# Editing a minibinder against a cupin domain

The target is a cupin domain-containing protein from Actinomycetes, annotated as an (S)-ureidoglycine aminohydrolase; the sequence may be one domain of it. The site consists of beta strands and nearby loops, and the 64-residue binder meets it with strands, loops and a helix. All structures and outcomes here are computed predictions, and none comes from an experiment.

Target sequence: MVGDKAVGEVHWVRTTAADEGKTLFIGLWRSDEQTFPYPFNQDETIHVLEGELLVEYPSGEKVTFVAGDIASFTKGTTTTWTVVKPFKKLFVISD

Starting binder: MRIVDAFEEDNYIYMTIEDDDGREIDVVLYEKGESYVILSAELDGEKILSSEIMMMMYFYLRNR

In silico complex, binder last:
Amino acid sequence: MVGDKAVGEVHWVRTTAADEGKTLFIGLWRSDEQTFPYPFNQDETIHVLEGELLVEYPSGEKVTFVAGDIASFTKGTTTTWTVVKPFKKLFVISD
Amino acid sequence: MRIVDAFEEDNYIYMTIEDDDGREIDVVLYEKGESYVILSAELDGEKILSSEIMMMMYFYLRNR
């Protein structure tokens, strides 16, 4: 059944890219508990608004982000995300 | 990445996105007012999400 493993819900707040070759996106993403790969094919900065996210890096390092945290992730990094508690972020994607 | 196929039926949006290695990512969105539920996003049947996939969803929605 499609959708019983939903990958969250997104709302775009502002997009001011000049053309399709440039990226600047600001939005909100929220999700209940789940785990999935999250490769960063673009730079992304987040402000965690609610919940708890565990990010595992290729090195095996694991970092936990909670409400109030601001973090930035570099293009080219391949991670695994585990939403530990119902999670909400403000995100900015740019390249 | 690029969108290689897309279609809509009611509030459901179906996309196939090709990554730079030629693999296909299948995305299903459900439009809910001004937000979108990502009902599925899968690479070879396995769940995946990324900043670029979210960017591709936006590009489709902007140009439809």

Each step edits the working design, the best so far. Edited residues always belong to the binder, and the residues they contact belong to the target.

## Step 1

Q: Ser51, at the start of the helix, hydrogen-bonds to the backbone of target Gln42 and touches Ile93. What does Ser51 to Pro do?

A: The variant is predicted to bind more tightly and becomes the working design. Proline gives up the hydrogen bond but rests against Tyr38, Phe40, Gln42, Glu44 and Ile93. Its ring probably suits this partly nonpolar patch, and proline is usually comfortable at the start of a helix.

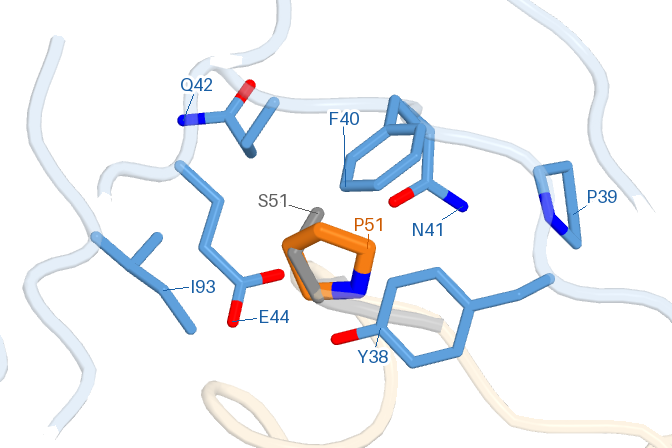
Ser51 to Pro near target Tyr38, Phe40, Gln42 and Ile93, with the old side chain gray, the new one orange and target residues blue. Throughout, dashed lines are the polar contacts of just the one model drawn; the text counts only contacts that most of the models share.

## Step 2

Q: In the binder's fourth strand, Val37 touches target Glu9, Ile38 pairs with Val7 and Gly8 and touches Val10, and Leu39 grazes Lys5 to Val7. What follows from Val37 to Ala, Ile38 to Leu and Leu39 to Val?

A: The modelled interface deteriorates. Backbone pairing survives, but Ala37 hardly reaches the target, Leu38 trades side-chain contact with Val7 and Val10 for Trp29, and Val39 remains marginal. Binder Lys47 and Leu49 also lose Val7. Looser packing may explain the combined result.

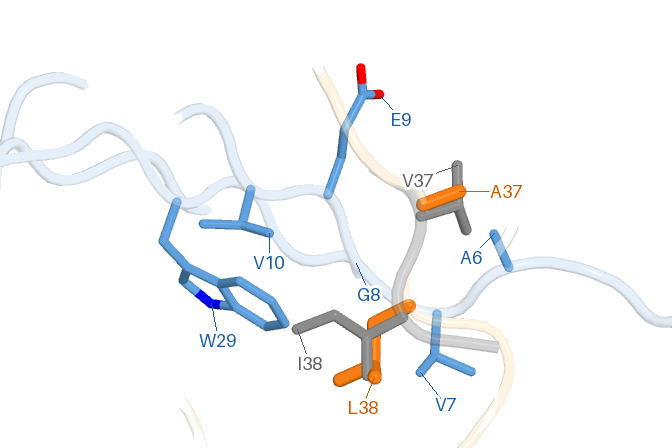
Ile38 to Leu and Val37 to Ala beside target Val7, Gly8, Glu9, Val10 and Trp29.

## Step 3

Q: In the helix, Glu52 hydrogen-bonds through its backbone to target Asn41, and Met55 lies against Thr23, Phe25, Gln42 and Ile93. How do Glu52 to Gln and Met55 to Ser fare?

A: They come out ahead in the prediction, and both are kept. The backbone of Gln52 now bonds to both Asn41 and Gln42, while Ser55 keeps Phe25 and bonds to Gln42. These polar contacts, or the removal of a negative charge near an acidic target, may outweigh the lost packing.

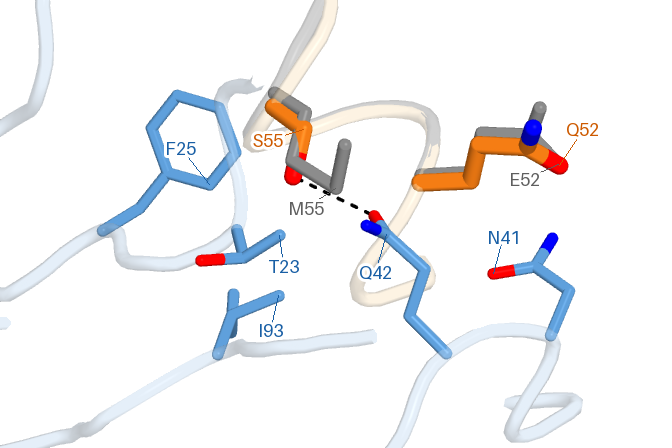
Met55 to Ser and Glu52 to Gln near target Phe25, Asn41 and Gln42.

## Step 4

Q: Loop residue Glu34 bonds through its backbone to target His11, Pro51 sits by Tyr38 and Phe40, and Gln52 meets Asn41 and Gln42. What about Glu34 to Tyr, Pro51 to Ser and Gln52 to Tyr?

A: The calculation strongly disfavors them and cannot place the binder reliably. Serine undoes the gain of step 1, but it allowed docking in the starting design, so the tyrosines may add to the damage.

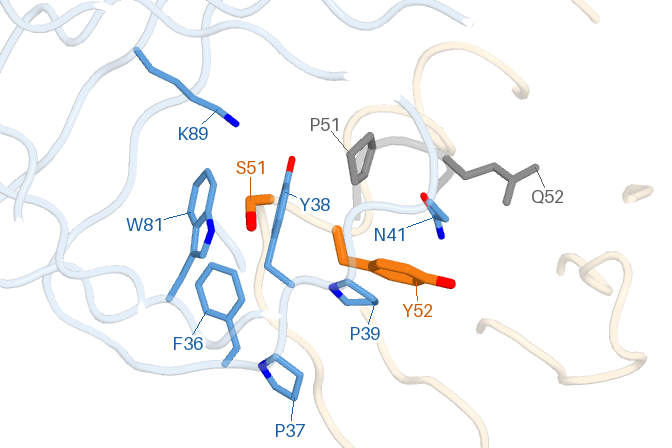
Pro51 to Ser and Gln52 to Tyr, overlaid on the working design's pose near target Tyr38, Pro39 and Asn41.

## Step 5

Q: Glu34 and Pro51 retain those contacts, and helix residue Phe59 has no steady partner. What happens with Glu34 to Asp, Pro51 to Asn and Phe59 to His?

A: Predicted binding is about level, and the working design stays. Asp34 preserves the His11 contact and His59 finds no lasting partner. Asn51 keeps most of proline's packing and bonds to Asn41, Gln42 and Glu44, but binder Gln52 loses its backbone bonds. Gains and losses may cancel.

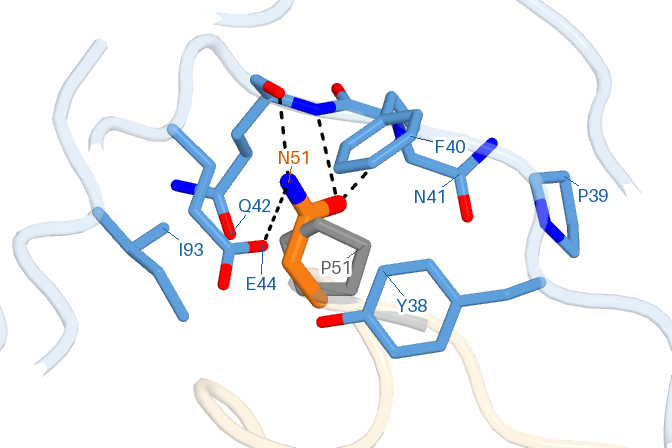
Pro51 to Asn among target Tyr38, Phe40, Asn41, Gln42 and Glu44.

## Step 6

Q: Strand residue Tyr36 pairs with target Val10 and touches Trp12. In the helix, Ser55 meets Phe25 and Gln42, and Tyr58 touches Trp12 and Phe25. What comes of Tyr36 to Phe, Ser55 to Met and Tyr58 to Glu?

A: Together they are predicted to strengthen binding, and all are carried forward. Phe36 keeps tyrosine's contacts, and Met55 again reaches Thr23, Phe25, Gln42 and Ile93. Glu58 still touches both aromatic rings and hydrogen-bonds to Thr15, as binder Arg62 now does too. Restored packing and new polar contacts plausibly both help, though their shares cannot be separated.

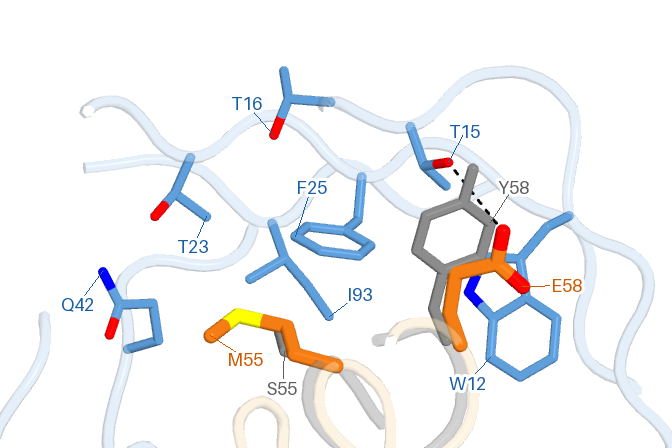
Tyr58 to Glu and Ser55 to Met near target Trp12, Thr15, Phe25 and Ile93.

## Step 7

Q: Loop residue Leu49 nestles among target Val7, Trp29, Phe36 and Tyr38 and pairs with the backbone of Pro37. Pro51 adjoins Phe40, and helix residue Arg62 bonds to Thr15 and Thr16. What do Leu49 to Asp, Pro51 to Val and Arg62 to Tyr do?

A: The variant falls far behind in the prediction, with no dependable docking. Burying a charged aspartate in a hydrophobic pocket is a likely cost, although the other edits may contribute.

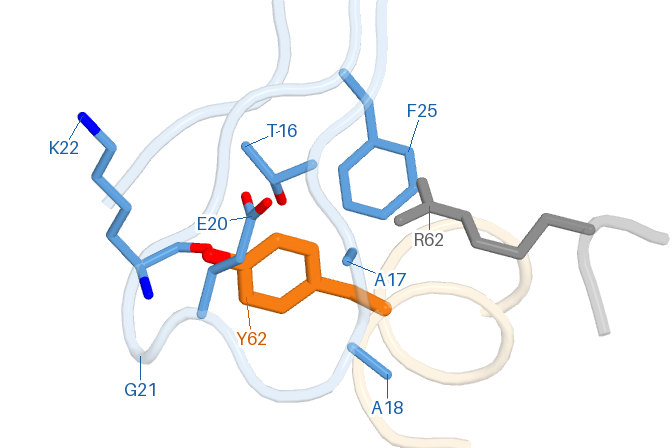
Arg62 to Tyr, overlaid on the working design's pose near target Thr16, Ala17 and Phe25.

## Step 8

Q: Leu49 occupies that pocket, Gln52 bonds to target Asn41, and Glu58 meets Trp12, Thr15 and Phe25. How do Leu49 to Glu, Gln52 to Met and Glu58 to Asn compare?

A: They are predicted to weaken binding greatly, and the binder's position is uncertain. Again an acid replaces the pocket leucine, and methionine cannot repeat glutamine's side-chain bond to Asn41. Either could matter, as could the shorter residue at 58.

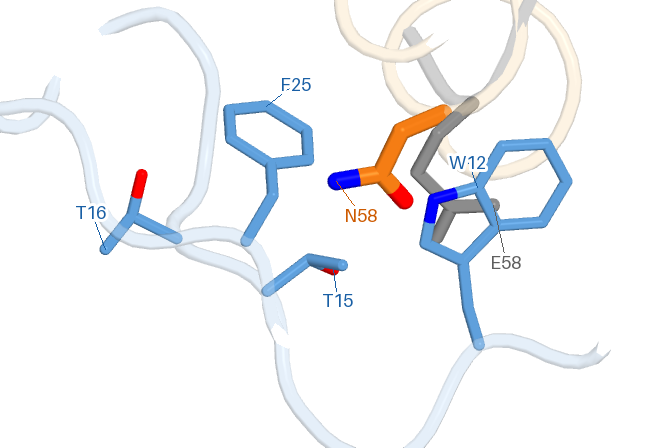
Glu58 to Asn, overlaid on the working design's pose near target Trp12, Thr15 and Phe25.

## Step 9

Q: Strand residue Ser35 hydrogen-bonds to target Glu9 and touches His11, while loop residue Ile48 rests on Pro39. What is the effect of Ser35 to Leu and Ile48 to Trp?

A: The modelled interface deteriorates sharply. Trp48 adds contact with Pro37, but Leu35 cannot hydrogen-bond to Glu9. The salt bridge from binder Lys32 to Glu9 and the bond from binder Glu34 to His11 also vanish. Disruption of this polar cluster seems the likelier cause.

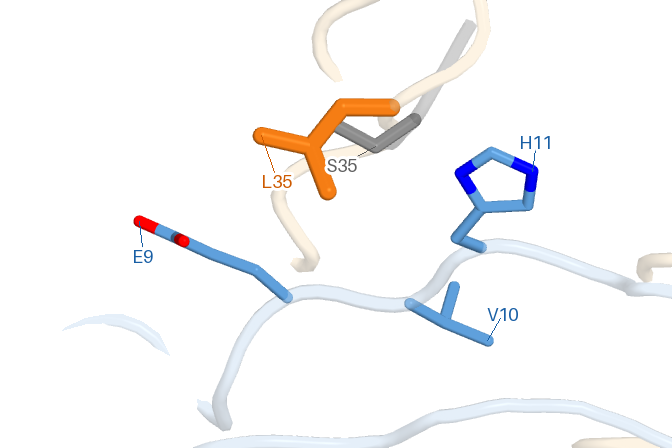
Ser35 to Leu beside target Glu9, Val10 and His11.

## Step 10

Q: Leu49 sits among target Val7, Trp29, Phe36 and Tyr38. What does Leu49 to Tyr do alone?

A: This variant is predicted to bind far more weakly. The binder docks differently, with Tyr49 against Ile70. The pocket probably cannot accommodate a larger, rigid ring carrying a hydroxyl, despite its own aromatic lining.

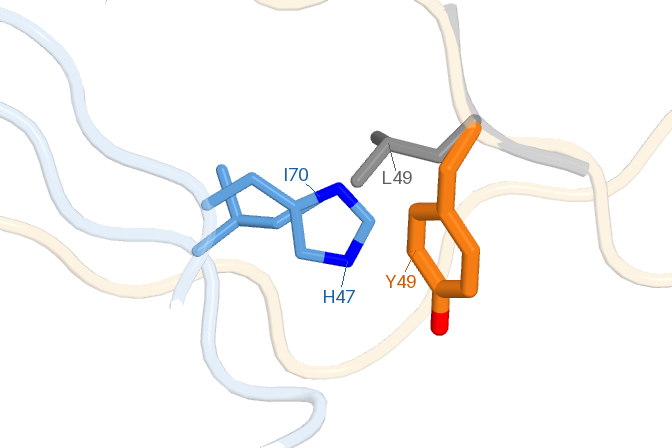
Leu49 to Tyr in an overlay of the two binders, with target His47 and Ile70.

## Step 11

Q: Gln52 hydrogen-bonds to target Asn41 through both backbone and side chain. How does Gln52 to Phe fare?

A: It is heavily disfavored by the calculation. The pose changes, and Phe52 has no lasting target contact. A bulky ring with no hydrogen-bonding group appears poorly matched to this polar loop.

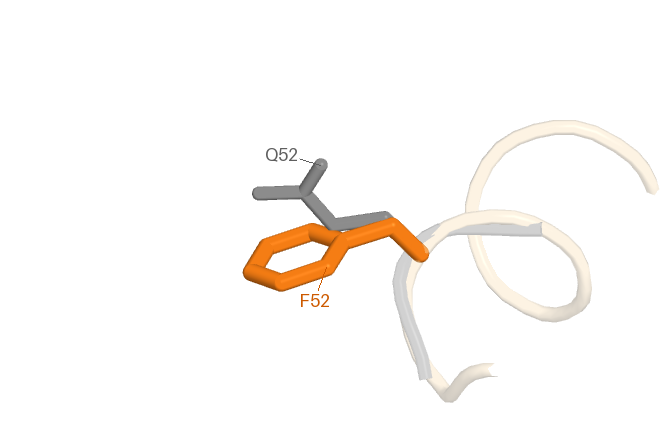
Gln52 to Phe in an overlay of the two binders, with no target residue drawn.

## Step 12

Q: Terminal Met1 brushes target Asn41, loop residue Lys47 touches Val7 and Phe36 and bonds to Gln34, and Phe59 now touches Ala18. What follows from Met1 to Ile, Lys47 to Phe and Phe59 to Leu?

A: The trio comes out far behind in the prediction. Ile1 has no steady contact, Phe47 keeps the packing without the Gln34 bond, and Leu59 touches Phe25. The missing bond may matter, but these modest changes do not explain so large a drop.

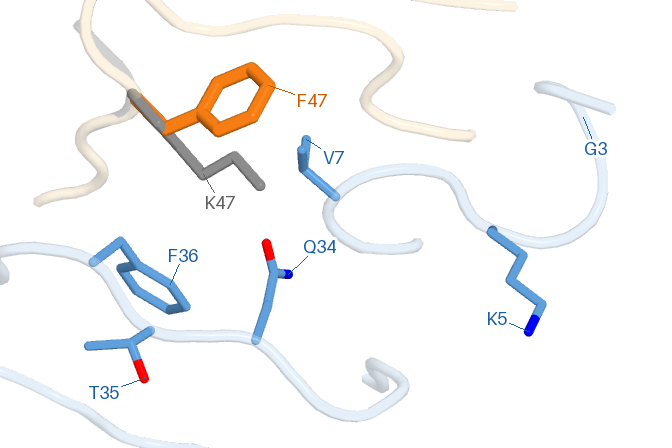
Lys47 to Phe near target Val7, Gln34 and Phe36.

## Step 13

Q: Leu49 fills the pocket by target Trp29, and Met55 spans Thr23, Phe25, Gln42 and Ile93. What about Leu49 to Ile and Met55 to Pro?

A: Much weaker binding is predicted, and no trustworthy pose emerges. Proline here lies inside the helix, where it would break a backbone hydrogen bond. Isoleucine, branched nearer the backbone, may also fit the pocket less well.

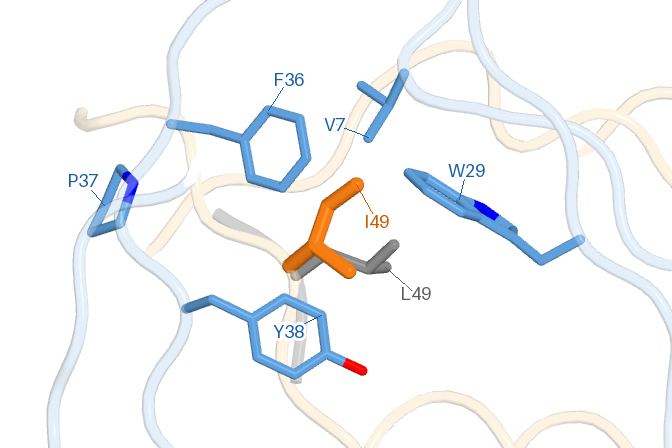
Leu49 to Ile near target Val7, Trp29, Phe36 and Tyr38.

## Step 14

Q: Ile38 pairs with the backbone of target Val7 and Gly8 and also touches Val10. What does Ile38 to Lys do?

A: The edit is predicted to weaken binding severely. The binder shifts to another pose, where Lys38 pairs with Ile70. A charged side chain probably suits the valine-lined surface poorly, and lysine is less inclined than isoleucine to form a strand.

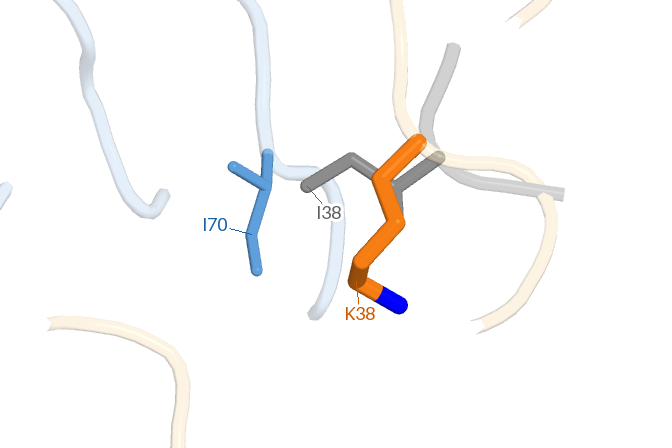
Ile38 to Lys in an overlay of the two binders, with target Ile70.

## Step 15

Q: Ser35 bonds to target Glu9, binder Phe36 pairs with Val10 and touches Trp12, and Glu58 bonds to Thr15. What happens with Ser35 to Ala, Phe36 to Tyr and Glu58 to Gln?

A: The calculation strongly disfavors the set. In a different pose, Ala35 touches Phe73, Tyr36 pairs with Ser72, and Gln58 bonds to Thr45, Val92 and Ser94. Tyr36 worked in earlier designs, so losing the hydroxyl at 35 or the charge at 58 is more suspect.

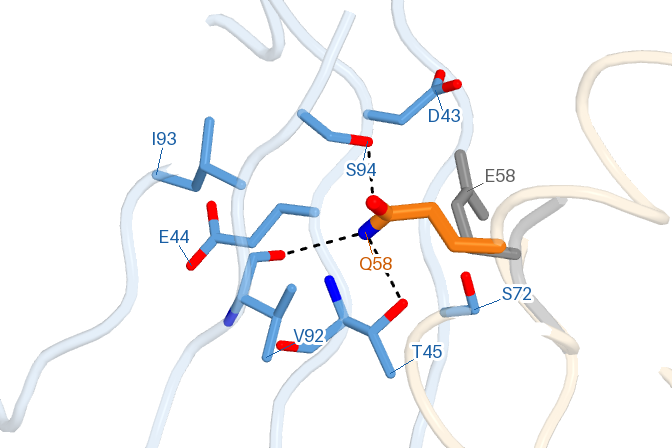
Glu58 to Gln in an overlay of the two binders, near target Asp43, Thr45, Val92 and Ser94.

## Step 16

Q: Ser35 touches both target Glu9 and His11, hydrogen-bonding to the former. What does Ser35 to Asn do?

A: The modelled interface improves, and asparagine enters the working design. Asn35 hydrogen-bonds to both Glu9 and His11. Its amide reaches farther than a hydroxyl and offers separate donor and acceptor groups, which probably lets it bridge the pair.

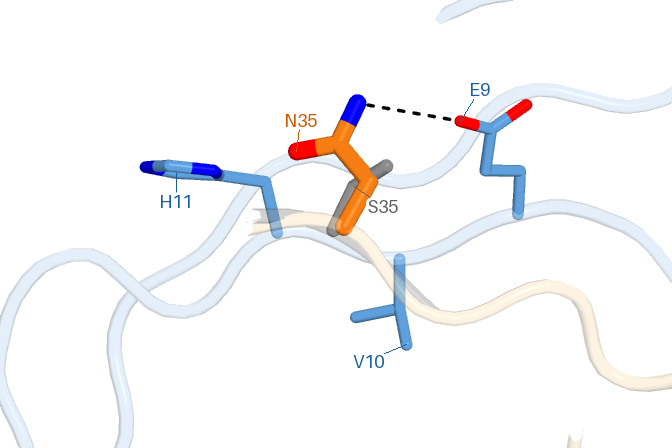
Ser35 to Asn beside target Glu9, Val10 and His11.

## Step 17

Q: Gln52 still hydrogen-bonds to target Asn41. How does Gln52 to Tyr fare by itself?

A: It lands far behind in the prediction, without a reliable pose. Tyrosine's hydroxyl does not rescue the aromatic ring tried in step 11, suggesting that shape matters here. This edit alone could account for the outcome of step 4.

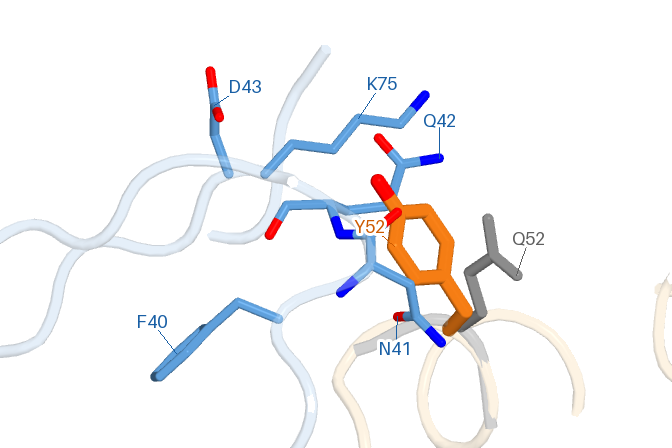
Gln52 to Tyr, overlaid on the working design's pose near target Phe40, Asn41 and Gln42.

## Step 18

Q: Asn35 bridges target Glu9 and His11. What comes of Asn35 to Met?

A: The variant is predicted to bind more weakly. Met35 only skims Glu9, Val10 and His11. As with leucine in step 9, binder Lys32 loses its salt bridge and binder Glu34 its bond to His11. A polar residue at 35 seems to hold this cluster together.

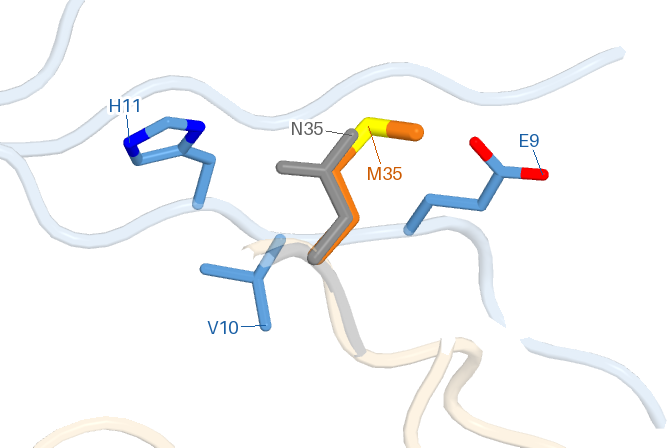
Asn35 to Met beside target Glu9, Val10 and His11.

## Step 19

Q: Binder Phe36 pairs with target Val10, Leu49 occupies the pocket by Trp29, and Pro51 touches Tyr38, Phe40, Gln42 and Ile93. What do Phe36 to Ala, Leu49 to Ile and Pro51 to Arg do?

A: They are greatly disfavored by the calculation, which settles on no credible pose. Arginine may crowd the space proline fills, alanine may destabilize the strand, and isoleucine may misfit the pocket. No edit can be singled out.

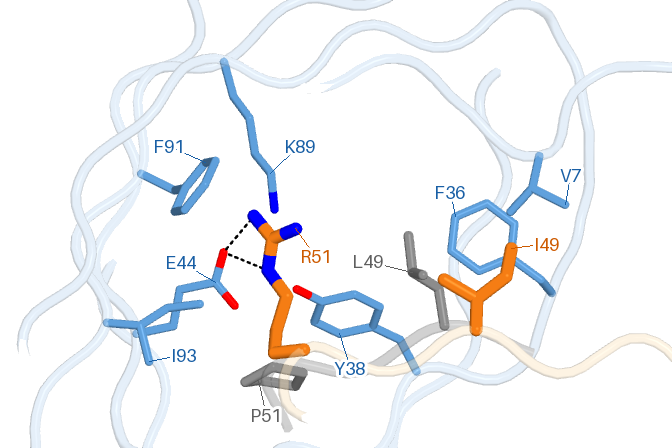
Pro51 to Arg and Leu49 to Ile near target Val7, Phe36, Tyr38 and Ile93.

## What this target wants from a binder

The best design is that of step 16, carrying Ser35 to Asn, Tyr36 to Phe, Ser51 to Pro, Glu52 to Gln and Tyr58 to Glu. It is predicted to bind far more tightly than the starting binder, with a confidently modelled interface.

Final binder: MRIVDAFEEDNYIYMTIEDDDGREIDVVLYEKGENFVILSAELDGEKILSPQIMMMMEFYLRNR

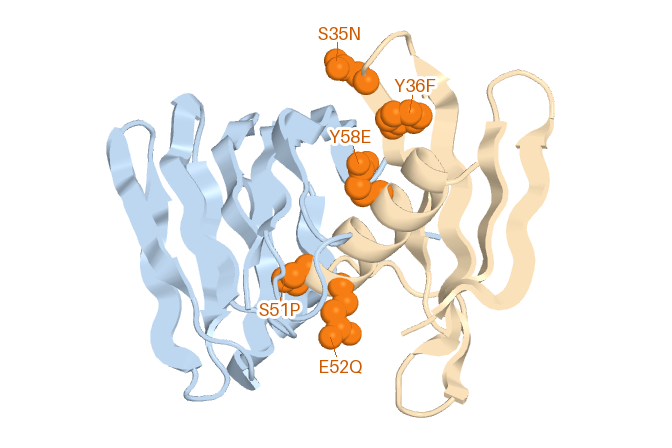
The final complex, with the target pale blue, the binder pale orange and side chains that differ from the start as orange spheres.

The predictions favor a binder strand that pairs with target Val7, Gly8 and Val10, with isoleucine at binder position 38 and a hydrogen-bonding side chain at 35. Asparagine does best there, joining target Glu9 and His11 while binder Lys32 supplies a salt bridge. In the following loop they favor leucine at 49, enclosed by target Val7, Trp29, Phe36 and Tyr38; every variant replacing it falls far behind, though only tyrosine is tested alone.

Along the helix, the calculation favors proline at 51 against target Tyr38, Phe40 and Ile93, with asparagine a possible alternative. Glutamine at 52 meets target Asn41, methionine at 55 covers Phe25 and Ile93, and glutamate at 58 bonds to Thr15, although these three are supported only in combinations.

The predictions argue against nonpolar residues at binder position 35, lysine at 38, and aromatic rings at 49 or 52. With less certainty, they also discourage acids at 49 and proline inside the helix.